# A Helical Minibinder Against an Actinomycete 2'-5' RNA Ligase

A phenylalanine in a loop of the 2'-5' RNA ligase from Actinomycetes marked the site studied here, where both interface helices of a 76-residue minibinder met the target. All structures and effects on binding described below were predicted by computation, and none was measured.

Target sequence: MTMDIGVAIPVPSPWGDELRHARLGFGDEQARAIPTHITLVPPFTMPRAARGEVADHLAAAAAATRPFTVELRGTATFRPVSPVVFTPLVRGIAECEQLERRVHAGPLAIELQFPYHPHVTVAHNVPDEALDRAMAELEGLRATFTVDHFTRYVSGPDGVWRPLDSWELGTGACRTL

Starting binder sequence: MSKELKKLKDVKKHLLRMFKKYQDNEEVAKHIARFSLGLLKVRYKQLIKKYPGSITEKEFEEVKNELREIFEKGLQ

Computed backbone of the complex, before any changes:
């Protein structure tokens, strides 16, 4: 028995909802299945039997990391390598990198295709015209929020990513969702 | 030069544009520079997997080193 999981920082209201709606408006239907987030561990398949070991690992990573501020600003793209528009972090990069290093270790030390870079995707795998709209329409974006937890998501048979549990930064306290 | 090398050089130009957009923030610019060098390597590997021999290792290293030098100067 296996499960498909990912670990991410959820982007809080109101920006999480606003960016999700914008992403849908650019034609990116993935926004129906994936909440707005900053990735810590990208999707991968693990044995269900490892669920507890991974939870203990995530609790330790959370306990070792203090809450921190993130600021998202403007838009960027990695076309033509990847058909993506994202909003980069202009504050909180080092903190996200440190948290990612702690999380992306032990039972979660999976191979990454790209070096880690914290960001929030706002359009992916849509026509260039839609990517151009995303670049222009969100150029003025500025969102600032405190990161005080991260969440393990699980993908169901319908392809929808749902929160399973979360961990409070600073304490490592776990909340089942 | 091959079509594939031209594509790699176009990626370099785009990565440089991204770096310049954010170079007012040293932390962001350093991160973009680090990520960009990794992304250039990924693109190189994709191109030679699809078109073996289209870009030599020497040609790739020249593009990478040019980009690295520009990043280093921009971060001074």
């Amino acid at each position: 028995m296996t499960m498909d999981i990912g670990v991410a920082i959820p982007v809080p209201s109101p920006w999480g909802d606003e960016l999700r709606h914008a992403r849908l408006g650019f034609g990116d239907e993935q926004a129906r299945a994936i909440p707005t987030h900053i990735t810590l561990v990208p999707p991968f398949t693990m044995p269900r039997a490892a669920r507890g070991e991974v939870a203990d690992h995530l609790a330790a990573a959370a306990a070792a990391t203090r809450p921190f501020t993130v600021e998202l600003r403007g838009t960027a793209t990695f076309r033509p390598v990847s058909p993506v528009v994202f909003t980069p972090l202009v504050r909180g990069i080092a903190e996200c990198e440190q948290l990612e290093r702690r999380v992306h270790a032990g039972p979660l030390a999976i191979e990454l295709q790209f070096p880690y870079h914290p960001h929030v995707t706002v359009a992916h795998n849509v026509p260039d015209e839609a990517l151009d709209r995303a670049m222009a329409e969100l150029e003025g974006l500025r969102a600032t929020f405190t990161v005080d937890h991260f969440t393990r998501y699980v993908s169901g048979p319908d392809g929808v990513w749902r929160p399973l549990d979360s961990w409070e930064l600073g304490t490592g306290a776990c909340r089942t969702l | 030069m091959s079509k594939e090398l031209k594509k790699l050089k176009d990626v370099k130009k785009h990565l440089l544009r991204m770096f310049k957009k954010y170079q007012d923030n040293e932390e962001v610019a350093k991160h973009i520079a680090r990520f960009s060098l990794g992304l250039l390597k990924v693109r190189y590997k994709q191109l030679i997997k699809k078109y073996p021999g289209s870009i030599t290792e020497k040609e790739f290293e020249e593009v990478k080193n040019e980009l690295r030098e520009i990043f280093e100067k921009g971060l001074q």

That phenylalanine was the target's Phe78. Binder helix 1 ran along its loop, while helix 2 stretched from the target's Ile93 and Glu97 to Phe114 and Pro115. Below, residues numbered under 50 belong to the binder and those above 70 to the target. Each variant was compared with the parent sequence, the best design at that point.

## The contact face of helix 2

His31→Arg was predicted to leave binding essentially unchanged, and was not retained. The histidine had rested against the target's Ile93 and His117 and hydrogen-bonded to Glu97. Arginine kept Ile93 and formed a salt bridge with Glu97 but left His117, so the gain and loss may have cancelled.

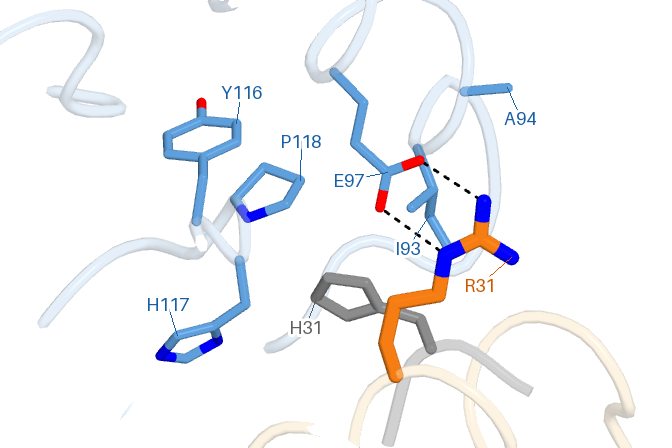
His31→Arg near Ile93, Glu97 and His117, with the old side chain in gray, the new one in orange and target residues in blue. The close-ups each come from a single predicted structure, whose polar contacts are dashed; only those that persist from model to model count as bonds in the text.

Leu39→Lys was predicted to diminish binding greatly, and was discarded. Leucine had sat among the target's Phe78, Val81 and Phe114, whereas the lysine variant could not be placed reliably on the target. A charged amine was probably ill suited to these nonpolar surroundings.

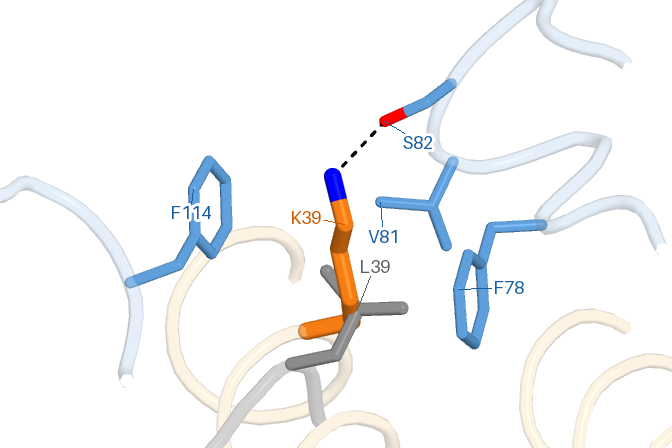
Leu39→Lys beside the target's Phe78, Val81 and Phe114.

Together, Val28→Ile, His31→Asn and Leu39→Ile produced a steep fall in predicted binding, and the parent sequence stood. The original residues had spanned the helix 2 interface, from the target's Val90 and Ile93 through Glu97 to Phe114. No dependable complex emerged, and this variant alone could not show which substitution was responsible.

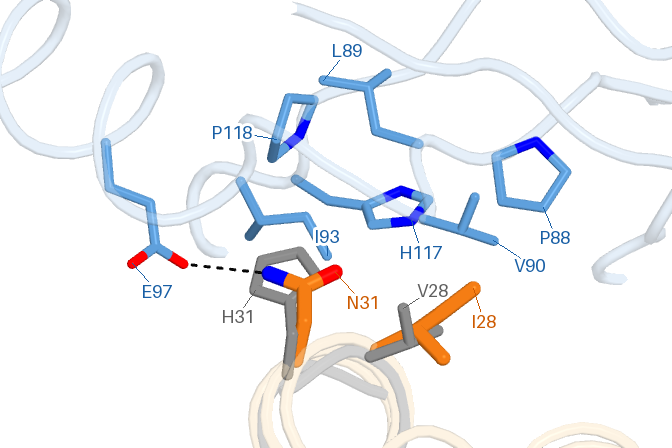
His31→Asn and Val28→Ile near the target's Val90, Ile93, Glu97 and His117.

Glu27→Phe was also predicted to diminish binding sharply, and was dropped. The glutamate had touched the target's Ile93 while lying near the like-charged Glu95, so a nonpolar replacement might have seemed helpful. Yet the model found no convincing binding arrangement, a result the original contacts did not explain.

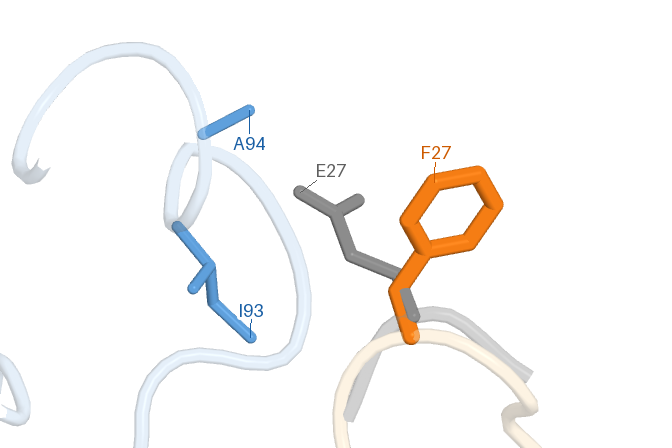
Glu27→Phe next to the target's Ile93 and Ala94.

## Helix 1 and the Phe78 loop

His14→Leu was predicted to boost binding, and entered the parent sequence. Histidine had lain along the target's Thr77, Phe78 and Arg79, hydrogen-bonding to the backbone of Thr77 and Arg79. Leucine gave up those bonds and settled against Phe78 and Val81. The binder's Met18 also reached Phe86, although Val11 lost Pro80 and Leu39 lost Phe78 and Val81. Nonpolar packing at position 14 was apparently worth more than the hydrogen bonds.

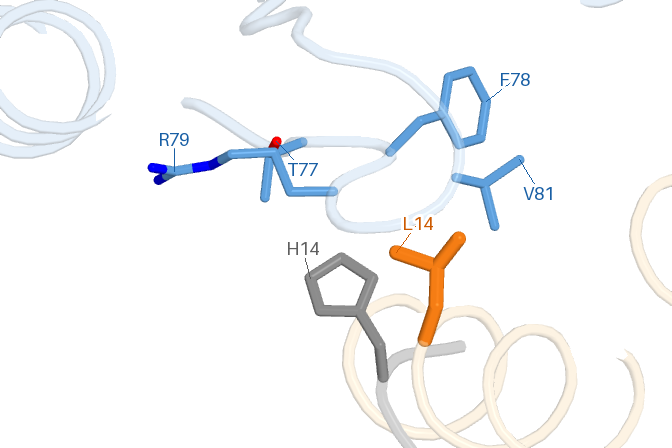
His14→Leu against the target's Thr77, Phe78, Arg79 and Val81.

Val11→Phe, one turn away, was predicted to diminish binding and was rejected. Valine had only grazed the target's Val81, while the ring covered both Pro80 and Val81. The binder's Leu39 and Arg43 regained contacts, but Leu14 lost Phe78 and Val81, and Tyr22 lost its hydrogen bond to Thr75. The larger side chain seems to have displaced more useful interactions than it supplied.

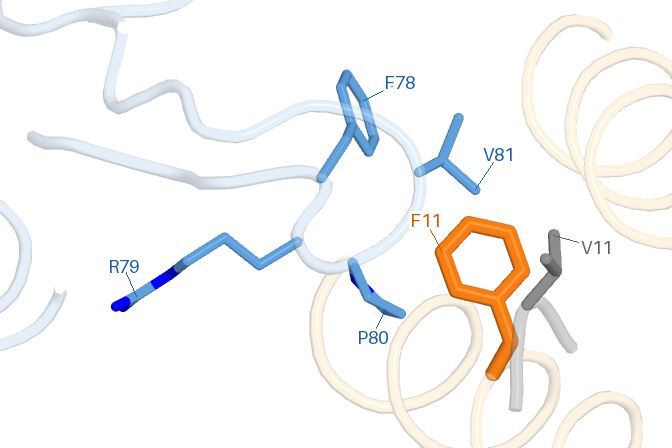
Val11→Phe beside the target's Pro80 and Val81.

Arg43→Tyr, on helix 2, had little effect on predicted binding and was not kept. Arginine had no stable partner in this parent sequence, and tyrosine reached the target's Val81. However, Leu14 lost Val81 and Met18 lost Phe86, which suggested that contacts had merely been redistributed.

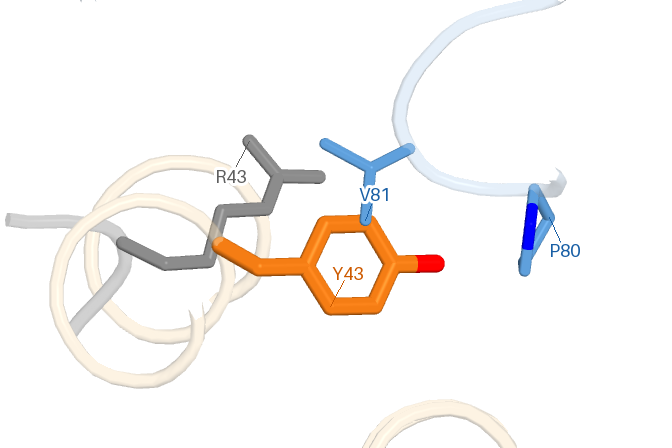
Arg43→Tyr near the target's Pro80 and Val81.

The combination of Leu14→Glu, Tyr22→Phe and Glu27→Leu was predicted to diminish binding severely, and was abandoned. Glutamate at 14 left the target's Phe78 and Val81 for Pro80, and Met18 lost Phe78 and Phe86. Phenylalanine at 22 touched Ala76 and Pro88 but lacked the tyrosine's hydrogen bonds to the Arg73 and Thr75 backbone. Leucine at 27 removed the like charge near Glu95 without finding a partner. Both the lost packing and the lost hydrogen bonds were plausible causes, and they could not be separated.

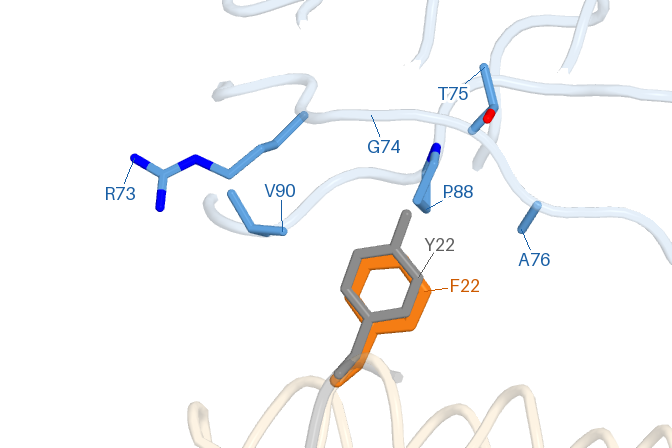
Tyr22→Phe, one substitution of this variant, among the target's Arg73, Thr75, Ala76 and Pro88.

## The margins of the interface

Ser36→Gly was predicted to boost binding and was carried forward. Neither residue at this helix 2 position made a lasting contact with the target, and no other contact changed. The interface therefore offered no explanation, particularly as glycine usually makes a helix less stable.

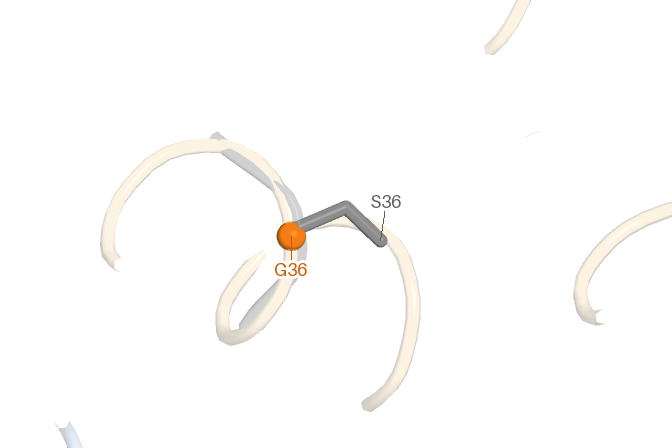
Ser36→Gly, with no target residue close enough to be drawn.

With Asp10→Glu, predicted binding stayed about level, so aspartate remained. Both acidic side chains leaned on the target's Pro80, and the extra methylene found nothing new.

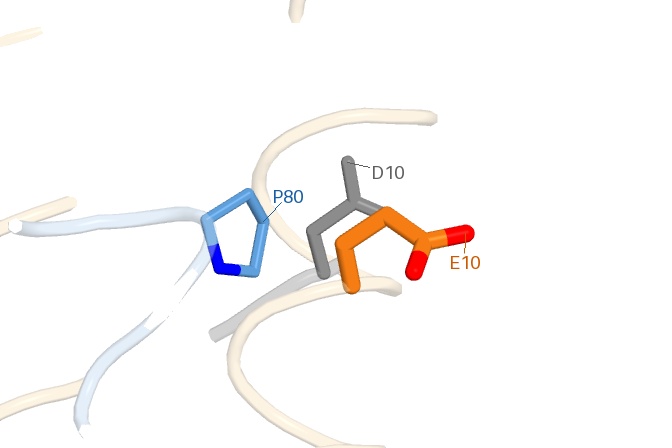
Asp10→Glu beside the target's Pro80.

Gly38→Ala was likewise neutral in the prediction and was not adopted. The added methyl group turned a glancing approach to the target's Pro115 into a proper contact, while the binder's Val42 moved from Phe114 to Pro115. The gain was perhaps too small to matter.

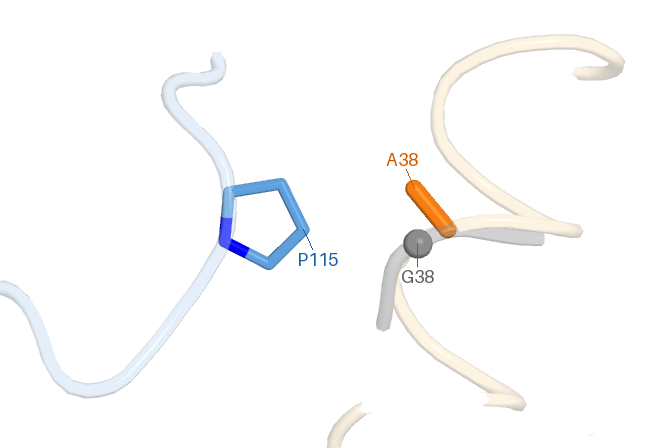
Gly38→Ala beside the target's Pro115.

## Around Pro88 and Val90

Tyr22→Lys was predicted to diminish binding, and tyrosine was kept. Its ring had lain on the target's Pro88 and Val90, with hydrogen bonds to the backbone of Arg73 and Thr75. Lysine only brushed Arg73, Pro88 and Val90, and Met18 lost Phe86. A flexible chain apparently could not replace a ring that both covered the surface and positioned a hydroxyl group.

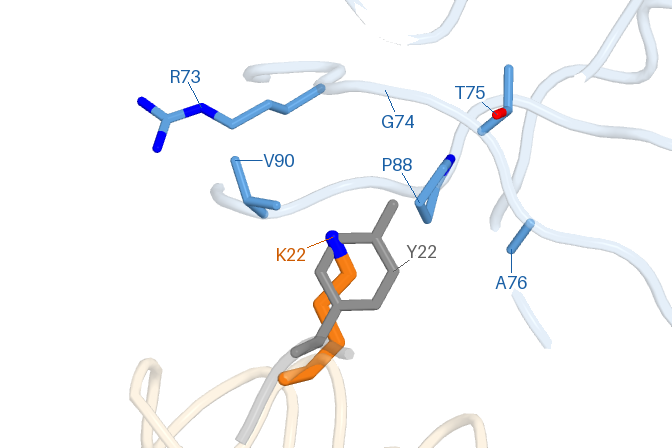
Tyr22→Lys near the target's Arg73, Thr75, Pro88 and Val90.

Val28→Ile, Ile32→Asn and Gly38→Glu were jointly predicted to boost binding, and all three joined the parent sequence. Isoleucine at 28 added the target's Pro88 to valine's contacts with Val90 and Ile93. Asparagine at 32 came just within reach of His117, where isoleucine had made no steady contact, and glutamate at 38 rested on Pro115. The binder's Glu27 gained contact with Arg91 and a hydrogen bond to the Gly92 backbone, while Asn25 exchanged its hydrogen bond to Val90 for packing. His31 lost a hydrogen bond to His117, and Val42 lost Phe114. Fuller surface coverage may have helped, but no single substitution could be credited.

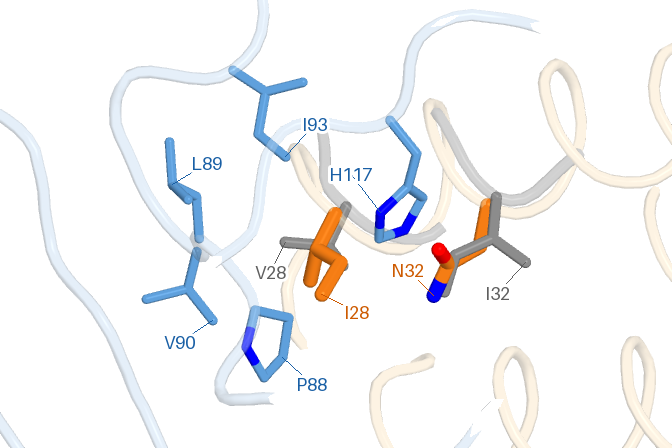
Val28→Ile and Ile32→Asn near the target's Pro88, Val90, Ile93 and His117.

A variant carrying Tyr22→Gln, Asn25→Trp and Phe35→Gln was predicted to diminish binding drastically, and was set aside. It yielded no trustworthy complex. Tyr22 had held the target's Arg73 and Thr75 backbone, Asn25 in the binder's loop had touched Val90, and Phe35 had bridged Phe78, Pro115 and His117. Removing either aromatic ring, or crowding the loop with tryptophan, could have been responsible.

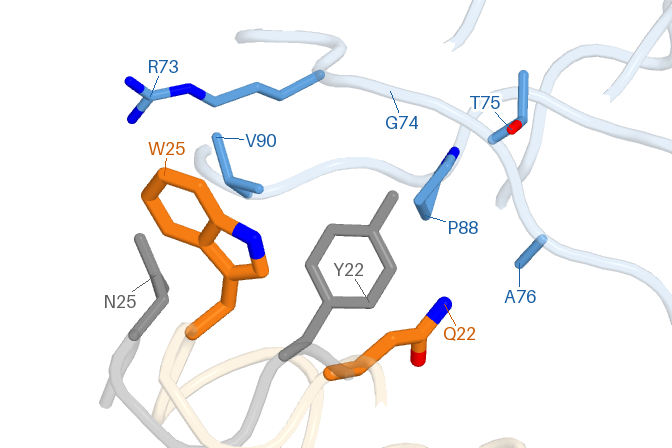
Tyr22→Gln and Asn25→Trp near the target's Arg73, Thr75, Pro88 and Val90.

## The Phe114 and Pro115 surface

Val42→Ile made no appreciable difference to predicted binding and was not retained. Isoleucine reached the target's Phe114 as well as Pro115, and Glu27 gained a hydrogen bond to the Ala94 backbone. These gains may have been offset when the binder's Arg17 and Gln46 lost their hydrogen bonds to the backbone of Arg79 and Gln113, respectively.

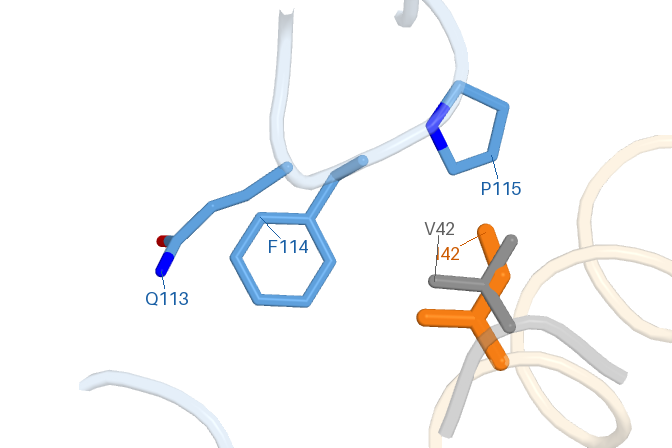
Val42→Ile beside the target's Gln113, Phe114 and Pro115.

Leu39→Ile also left predicted binding much as it was, and leucine stayed. Both isomers contacted the target's Phe114 and Pro115, with a mixture of gains and losses elsewhere. Since Leu39→Ile was tolerated here with Ile28 already present, His31→Asn became the likeliest cause of the earlier loss involving all three, although the parent sequence had changed in between.

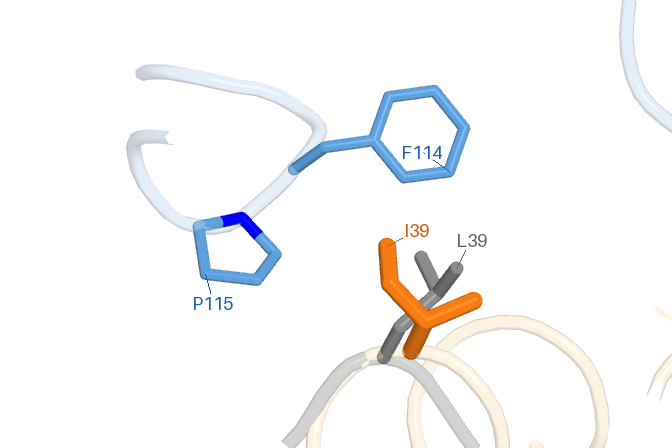
Leu39→Ile against the target's Phe114 and Pro115.

## The backbone from Arg73 to Arg79

Tyr22→Asp was predicted to diminish binding greatly, and was rejected. Aspartate kept none of the tyrosine's hydrogen bonds or packing. The binder's Lys21 also lost its salt bridge with the target's Glu139, Asn25 lost Val90 and Glu27 lost Arg91, although Met18 gained His117. A short, negative side chain probably could neither cover Pro88 and Val90 nor donate hydrogen bonds to the backbone.

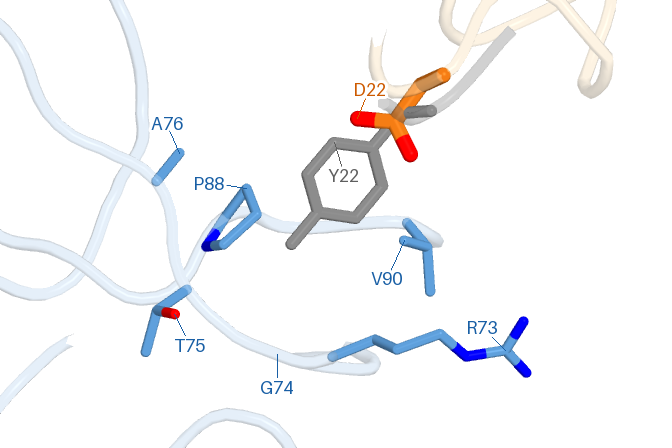
Tyr22→Asp among the target's Arg73, Thr75, Pro88 and Val90.

Arg17→Trp, Tyr22→Phe and Phe35→Lys together caused a large drop in predicted binding, and none was kept. No reliable placement was obtained. The substitutions removed the arginine that had bonded to the target's Arg79 backbone, deleted the tyrosine hydroxyl, and put a charge where a ring had met Phe78. Their separate contributions remained unresolved.

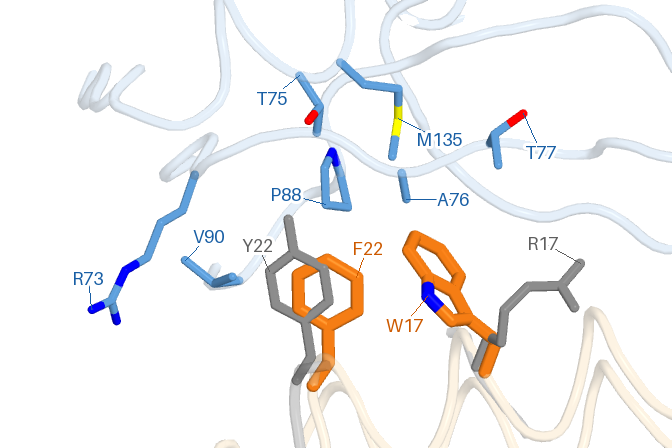
Tyr22→Phe and Arg17→Trp near the target's Arg73, Thr75, Thr77 and Pro88.

## The assembled interface

The best design carried His14→Leu, Val28→Ile, Ile32→Asn, Ser36→Gly and Gly38→Glu. It was predicted to bind far better than the starting sequence, with a confidently modelled interface.

Final binder sequence: MSKELKKLKDVKKLLLRMFKKYQDNEEIAKHNARFGLELLKVRYKQLIKKYPGSITEKEFEEVKNELREIFEKGLQ

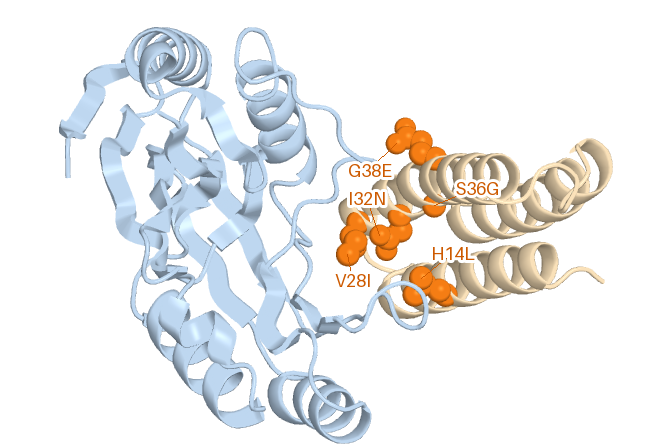
The final complex, with the target in pale blue, the binder in pale orange and side chains that differ from the start as orange spheres.

The predictions favored nonpolar side chains around the target's Phe78. Leu14 covered Phe78 and Val81, Met18 joined Phe78 to Phe86, and Phe35 spanned Phe78, Pro115 and His117, although the last two positions were never varied alone. Position 39 accepted leucine or isoleucine against Phe114 and Pro115. At position 22 the predictions favored tyrosine, whose ring covered Pro88 and Val90 while it hydrogen-bonded to the Arg73 and Thr75 backbone. Every variant that replaced it fared worse.

Near the target's Ile93, the favored design had isoleucine at 28, glutamate at 27, and histidine at 31, where arginine served about equally well opposite Glu97. Salt bridges from Lys21 to Glu139 and from Arg34 to Glu97 completed the polar rim. Glycine at 36 was favored for reasons the contacts did not reveal, while extra packing at 38, 42 or 43 brought no predicted benefit by itself. The predictions argued against lysine at 39, phenylalanine at 11 or 27, and the loss of Tyr22, and less directly against glutamate at 14 or asparagine at 31.